# A Nanobody on a Striped Face of a Bacillus Protein

## The surface and the starting binder

Let's start with the surface the binder covers. It is a patch of neighboring strands, mostly small and greasy side chains, with polar loops at its edges. It belongs to a group-specific protein from the Bacillus cereus group, and the sequence here may be just one domain of it.

Target sequence: MCSSCSHQGNKKFSSPICTFLKTLSAGDDVDTLIIGGQDKNVDAFVSFDEKTGIATFVKNNGAVLVVGCDQLDALLIDN

The binder is a nanobody, a single antibody domain of 113 residues, and I number it straight along the chain rather than by an antibody scheme.

Starting binder: DVQLVESGGGLVQPGGSLRLSCAASESISGINVLAWYRQGPGEQRELVAVIASNGFTFYADSVKGRFTISRDNAKNMVYLLMSNLRPEDTAVYYCNRLYGGPWGQGTQVTVSS

Here is the predicted structure of the unmutated complex.
Amino acid sequence: MCSSCSHQGNKKFSSPICTFLKTLSAGDDVDTLIIGGQDKNVDAFVSFDEKTGIATFVKNNGAVLVVGCDQLDALLIDN
Amino acid sequence: DVQLVESGGGLVQPGGSLRLSCAASESISGINVLAWYRQGPGEQRELVAVIASNGFTFYADSVKGRFTISRDNAKNMVYLLMSNLRPEDTAVYYCNRLYGGPWGQGTQVTVSS
């Protein structure tokens, strides 16, 4: 699967979700991720690494959720 | 590669306080997110606290209100101030990036009367 296509030049992780993640800051509220059609509850966004496409989220129970931005179907933002 | 070395652990009575330190071998000013984790006997390693370069801090529910994470980029240090310690806080504590980094040896905290 190509995560970097020729018409994009050297730009990686340019899908709508990956592009949206670039706009977030650590601590932004995110309630739920949809991954493979499954809801995953999270408590906060922490970081998005643009070089690897990896987004990290934390849960109040001490879990860290690590996911490739290309693997996210959707995010539910609770503002 | 940045080496992160934990220290400051020890034996403390319930209700006591302890400050853990994490010394970096290189500048941490370029590292967005740093964290403390712990692993108790027979347990999985769990996140305790996070500090991001924008000042955001996060604490697991089990330690919220009792622990404080801080960072000193000039000294290349991350700290965890632990107050009102409980026996269930007994664990090896690790400092690391949020994911993907190598684990150090950690520092043992034992809370026992």

On the target, the strands supply A44, V46, I54, T56, V58, V64 and V66, among others. The loops supply A26 and G27 on one side and N60 on another.

Now the binder. In CDR1, V33 packs against target V46. In CDR2, F56 lies on A26 and G27, the N54 side chain hydrogen-bonds to the backbone of A26, and F58 covers V58 and K59. In CDR3, L98 sits over V46, T56 and V64, while Y99 reaches I54, T56 and V66. Two framework residues help: L47 packs on V58, G62 and V64 and pairs backbone to backbone with G62, and D61 does the same with N60, packing on it too.

All of this is computed, not measured: the structures are predicted, and each effect comes from comparing how a structure prediction model rates the interfaces. Whether any of these designs really binds is unknown.

Each variant changes the working design, meaning the best one so far.

## CDR2 over the loop and the strand edge

The first variant is F56L. In the starting binder, F56 is the aromatic side chain resting on target A26 and G27. Computationally, the binder carrying F56L binds unfavorably compared with the working design, and by a wide margin. The model finds no placement for L56 that it trusts, so there are no new contacts to read. Leucine is greasy but lacks the flat aromatic ring, which may be what this loop misses. The starting binder remains the working design.

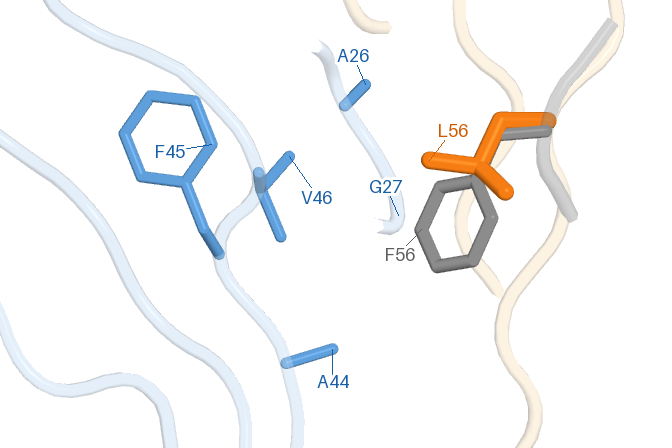
F56L laid onto the earlier design's pose, with the old side chain in gray, the new one in orange and target residues A26, G27, A44, F45 and V46 in blue. Throughout, dashed lines are the polar contacts of just the one model drawn; some don't hold up in repeat predictions, and the text doesn't count them.

Two positions along, we try F58W. F58 packs on target V58 and K59. Per the model, binding after F58W, relative to the working design, moves downward, and a long way. Again the new side chain has no reliable position. Tryptophan is aromatic too, so aromaticity alone isn't enough here; its extra bulk may be the problem. We keep F58.

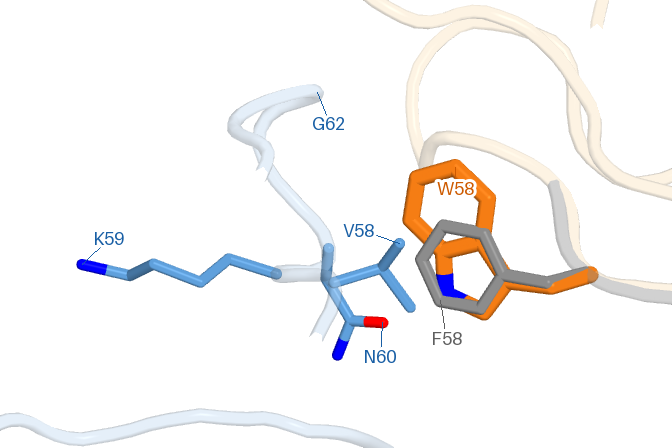
F58W laid onto the earlier design's pose, near target residues V58, K59, N60 and G62.

## CDR2 and CDR3 together

Next comes a pair, N54D/L98V. N54 provides the side-chain hydrogen bond to the backbone of target A26, and L98 packs on V46, T56 and V64. Once N54D/L98V is made, the binder is predicted to grip the target much more loosely than the working design does. Neither new residue is placed with confidence. One change adds a negative charge and the other trims a greasy side chain; either could hurt, and the pair can't tell us which. Both are dropped.

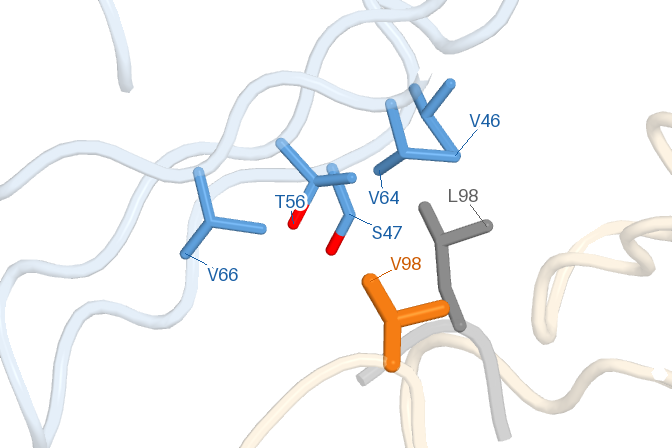
The L98V change, shown with target residues V46, S47, T56, V64 and V66.

Another pair is F56P/Y99R. F56 is our ring on A26 and G27, and Y99 packs on target I54, T56 and V66. Computationally, the binder carrying F56P/Y99R binds unfavorably compared with the working design, again by a large margin. Neither residue gets a dependable position. The variant gives up two aromatic side chains at once, a plausible cost on a greasy surface, though the share of each is unknown. The working design is still the starting binder.

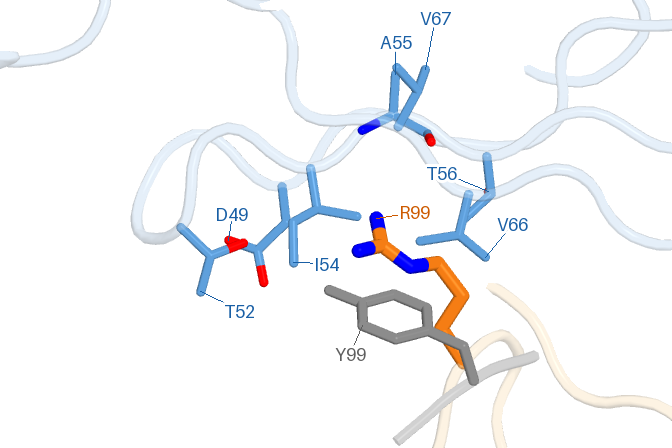
Y99R laid onto the earlier design's pose, near target residues D49, T52, I54, A55, T56, V66 and V67.

## From the A26 loop to the V46 strand

Now S29A/F56W. S29, in CDR1, has no lasting contact with the target; F56 still packs on A26 and G27. Per the model, binding after S29A/F56W, relative to the working design, moves upward, by a clear step. W56 keeps A26 and G27 and extends to A44 and V46 on the strand. F58 also picks up N60. The larger aromatic surface of W56 probably helps, but A29 came along with it, still without a lasting contact, so the gain belongs to the pair. Both changes are carried forward.

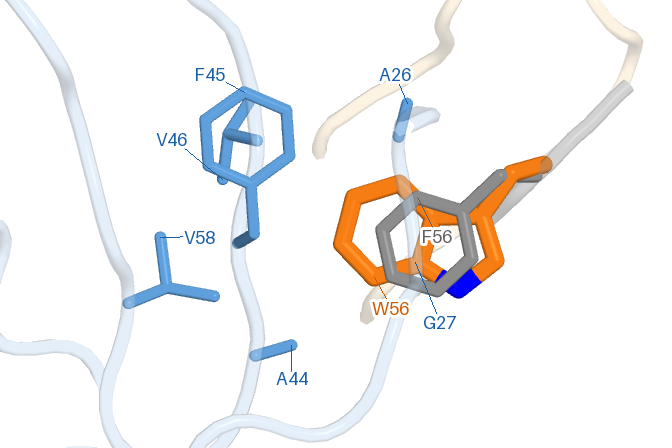
The F56W change, shown with target residues A26, G27, A44, F45, V46 and V58.

On that new background, consider N32Q/L98R. N32 only grazes target V46 and S47, while L98 packs on V46, T56 and V64. Once N32Q/L98R is made, the binder is predicted to grip the target far more loosely than the working design does. Q32 finds no stable partner, R98 has only a marginal brush with target D49, and Y99 loses its packing on I54. Putting a charged side chain where a greasy one sat is a likely cause, though Q32 isn't separated out. N32 and L98 stay.

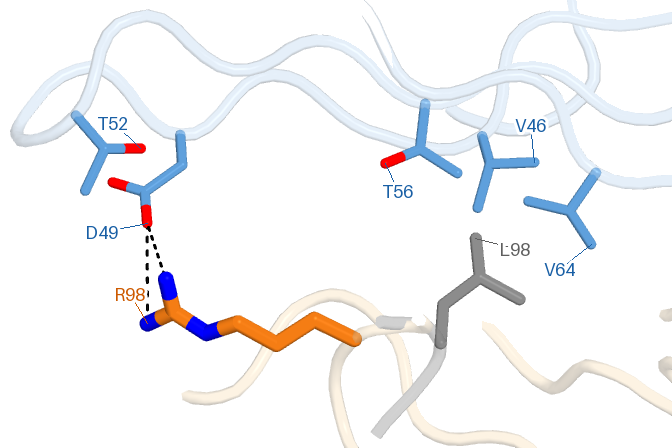
The L98R change, shown with target residues V46, D49, T52, T56 and V64.

Back to position 56, with W56Y alone. W56 now touches A26, G27, A44 and V46. Computationally, the binder carrying W56Y binds unfavorably compared with the working design, a plain loss rather than a collapse. Y56 still packs on A26 and G27, but A44 and V46 are gone. Tyrosine is aromatic but smaller, which probably explains the shorter reach. W56 is kept.

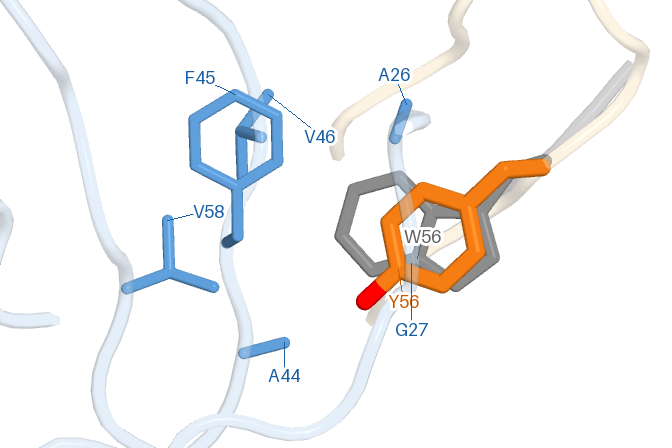
The W56Y change, shown with target residues A26, G27, A44, F45, V46 and V58.

## CDR3 on the central strands

Here both CDR3 contact residues change, in L98S/Y99R. L98 covers V46, T56 and V64; Y99 covers I54, T56 and V66. Per the model, binding after L98S/Y99R, relative to the working design, moves sharply downward. This is instructive, because the new residues do find partners: S98 hydrogen-bonds to target S47, and R99 packs on D49 and forms a salt bridge with it. Meanwhile L47 loses G62. The polar gains probably don't repay the greasy packing given up. The original CDR3 pair stays.

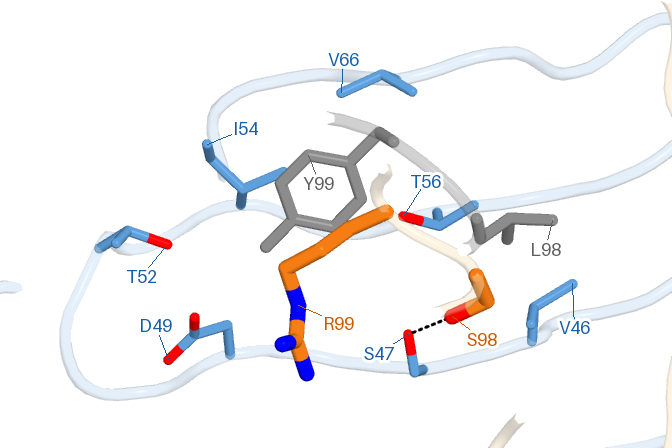
The L98S and Y99R changes, shown with target residues V46, S47, D49, T52, I54, T56 and V66.

## The V58, K59 and N60 edge

Let's return to position 58 with F58L. In the working design, F58 packs on target V58, K59 and N60. Once F58L is made, the binder is predicted to grip the target much more loosely than the working design does. L58 can't be placed confidently, so the contacts themselves offer no explanation. Losing the ring is a reasonable suspect. F58 remains.

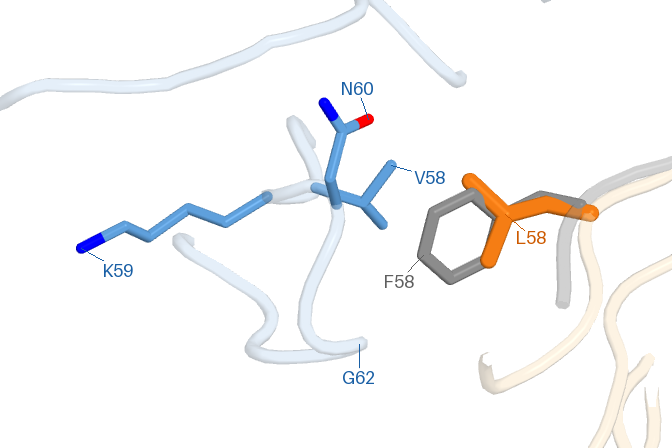
The F58L change, shown with target residues V58, K59, N60 and G62.

The same position appears in N32L/F58D. N32 is the residue grazing V46 and S47, and F58 holds V58, K59 and N60. Computationally, the binder carrying N32L/F58D binds unfavorably compared with the working design, and the drop is large. Neither replacement settles anywhere the model trusts. Aspartate is small and charged, a poor stand-in for a greasy ring, but L32 may contribute too. Neither change is kept.

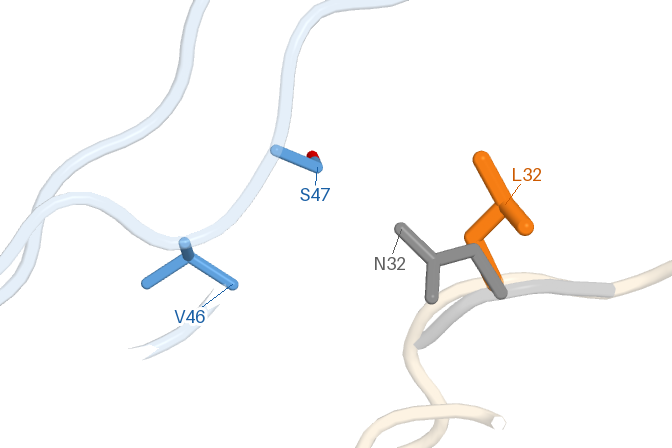
N32L laid onto the earlier design's pose, near target residues V46 and S47.

## The middle of CDR2 and its neighbors

V50P changes a residue with only a slight touch on target V46. Per the model, binding after V50P, relative to the working design, moves far downward. P50 has no steady contact, and the losses spread: L47 gives up its packing on G62, W56 lets go of A44, and D61 loses its backbone pairing with N60. Proline's rigid ring restricts the backbone, so it may disturb the residues that do the touching. V50 stays.

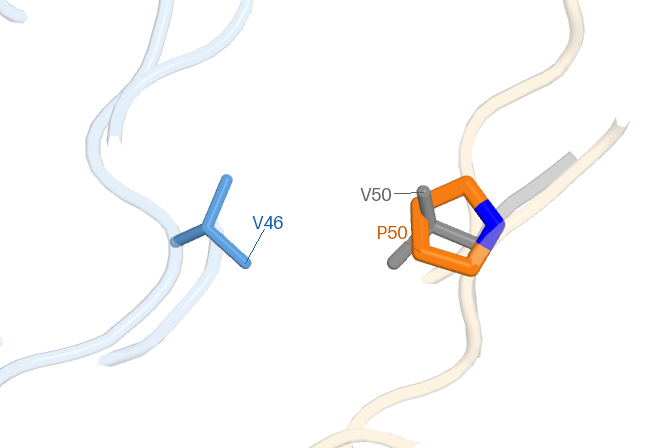
The V50P change, shown with target residue V46.

F58M tries a long, flexible, greasy side chain in place of the ring on V58, K59 and N60. Once F58M is made, the binder is predicted to grip the target more loosely than the working design does, though the loss is milder than with F58L. M58 keeps only V58. W56 gains V58, but D61 loses both its backbone pairing and its packing on N60. Methionine has greasy length but no aromatic ring, and that seems not to be enough. F58 is retained.

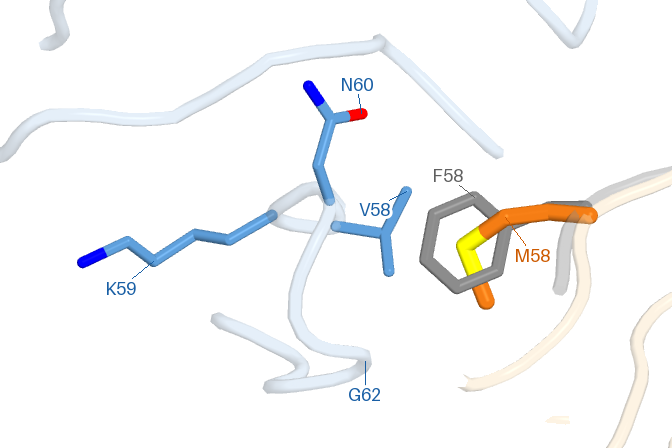
The F58M change, shown with target residues V58, K59, N60 and G62.

With N54F we test the residue whose side chain hydrogen-bonds to the backbone of target A26. Computationally, the binder carrying N54F binds unfavorably compared with the working design, by a wide margin. F54 has no trustworthy placement. Phenylalanine's side chain can't make a hydrogen bond of that kind, and it is bulkier as well, so either property could be at fault. N54 stays.

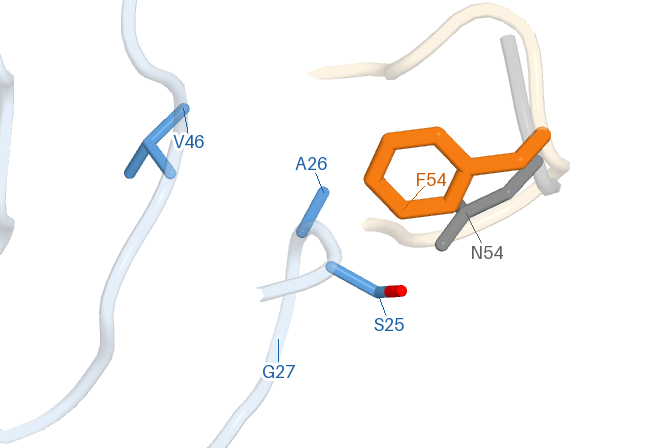
N54F laid onto the earlier design's pose, near target residues S25, A26, G27 and V46.

V50A is a gentler change at the residue that lightly meets V46. Per the model, binding after V50A, relative to the working design, moves downward, a plain loss. A50 no longer holds any lasting contact, although F58 gains G62. The smaller side chain probably leaves less greasy surface near V46. V50 is kept.

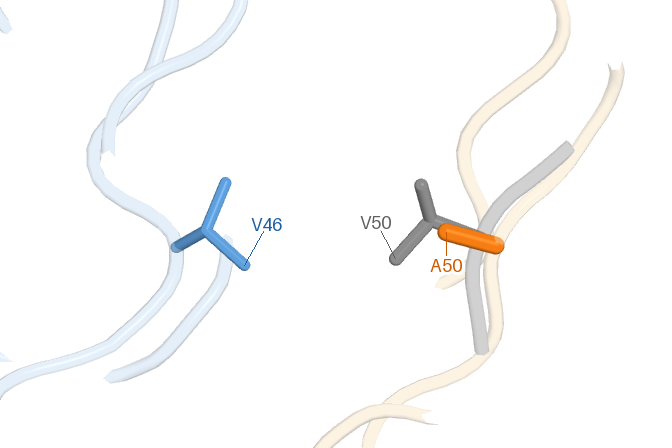
The V50A change, shown with target residue V46.

One more pair here, N32G/F58L. N32 skims V46 and S47; F58 packs on V58, K59 and N60. Once N32G/F58L is made, the binder is predicted to grip the target far more loosely than the working design does. This time L58 is placed, and it reaches only V58. G32 has no steady contact, L47 loses V64, and D61 loses both its links to N60. F58L alone already brings a large loss, so the missing ring is again a likely factor; what G32 adds is unclear. Both changes are set aside.

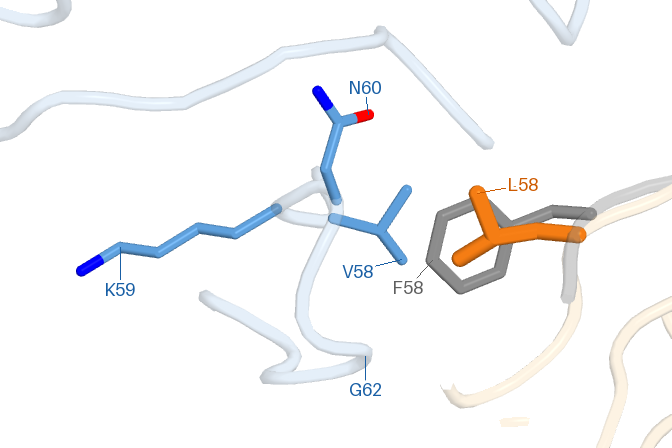
The F58L change, shown with target residues V58, K59, N60 and G62.

## The V46, T56 and V64 strands

L98I is a subtle change: same size, same greasiness, different branching. L98 packs on V46, T56 and V64. Computationally, the binder carrying L98I binds favorably compared with the working design, a clear improvement. I98 packs on the same three residues, so the contacts don't explain the gain. A better fit of the branched side chain is possible, but only a guess. I98 joins A29 and W56 in the working design.

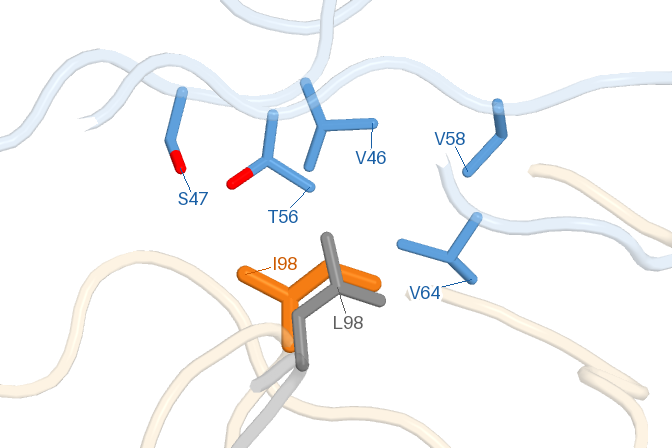
The L98I change, shown with target residues V46, S47, T56, V58 and V64.

## Beside the A26 loop

A52F places a large ring where a small alanine just brushes target A26. Per the model, binding after A52F, relative to the working design, moves steeply downward. F52 has no reliable position. Such a big increase in size may simply not fit. A52 stays, and the working design is now the overall best.

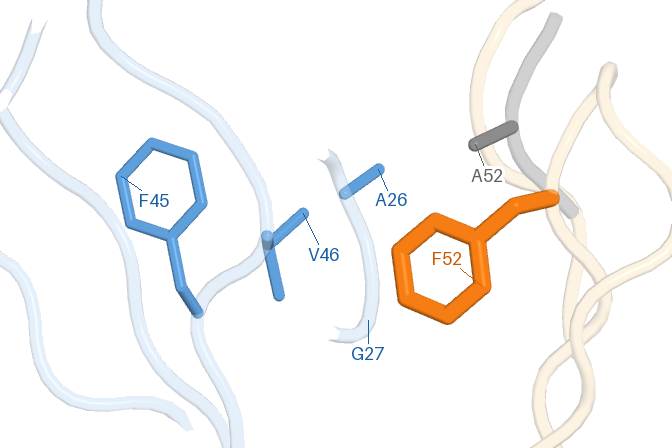
The A52F change, shown with target residues A26, G27, F45 and V46.

Final binder: DVQLVESGGGLVQPGGSLRLSCAASESIAGINVLAWYRQGPGEQRELVAVIASNGWTFYADSVKGRFTISRDNAKNMVYLLMSNLRPEDTAVYYCNRIYGGPWGQGTQVTVSS

It differs from the starting binder by S29A, F56W and L98I, and its predicted binding is far better. The model is moderately confident in this interface.

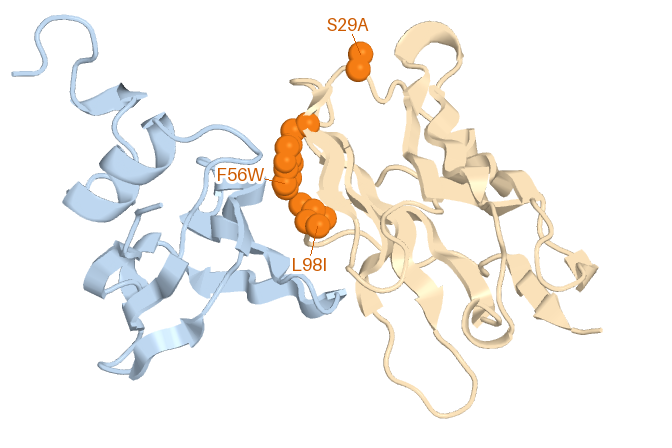
The whole final complex, with the target in pale blue, the binder in pale orange and the side chains that differ from the start as orange spheres.

## What this target wants from a binder

The predictions favor a broad greasy contact, held at the edges by a few polar links.

At position 56, they favor a large aromatic. Tryptophan spans the A26 loop and reaches A44 and V46; tyrosine reaches less far, and leucine does badly. The step from phenylalanine to tryptophan came with S29A, so its exact worth stays open.

At position 58, they favor phenylalanine specifically. Tryptophan, leucine and methionine each lose on their own, so neither a larger ring nor a greasy chain without one replaces it over V58 and N60.

At position 98, a greasy, branched side chain suits V46, T56 and V64, with isoleucine ahead of leucine. Valine, arginine and serine all appear in losing variants, but always with a second change. Y99 packs on I54 and V66 in the final design; arginine there loses in both pairs, even with a salt bridge to D49.

N54 is best left alone: phenylalanine loses there, and aspartate loses alongside L98V. Keep V50, since both alanine and proline cost binding in the model, and keep A52 small. V33, L47 and D61 were never changed, but their contacts with V46, G62 and N60 look worth preserving.

What to avoid, then, is charge in place of greasy packing on the strands, bulk at positions 52 and 54, and proline at position 50. All of this is what the model favors, and only an experiment can say whether the protein agrees.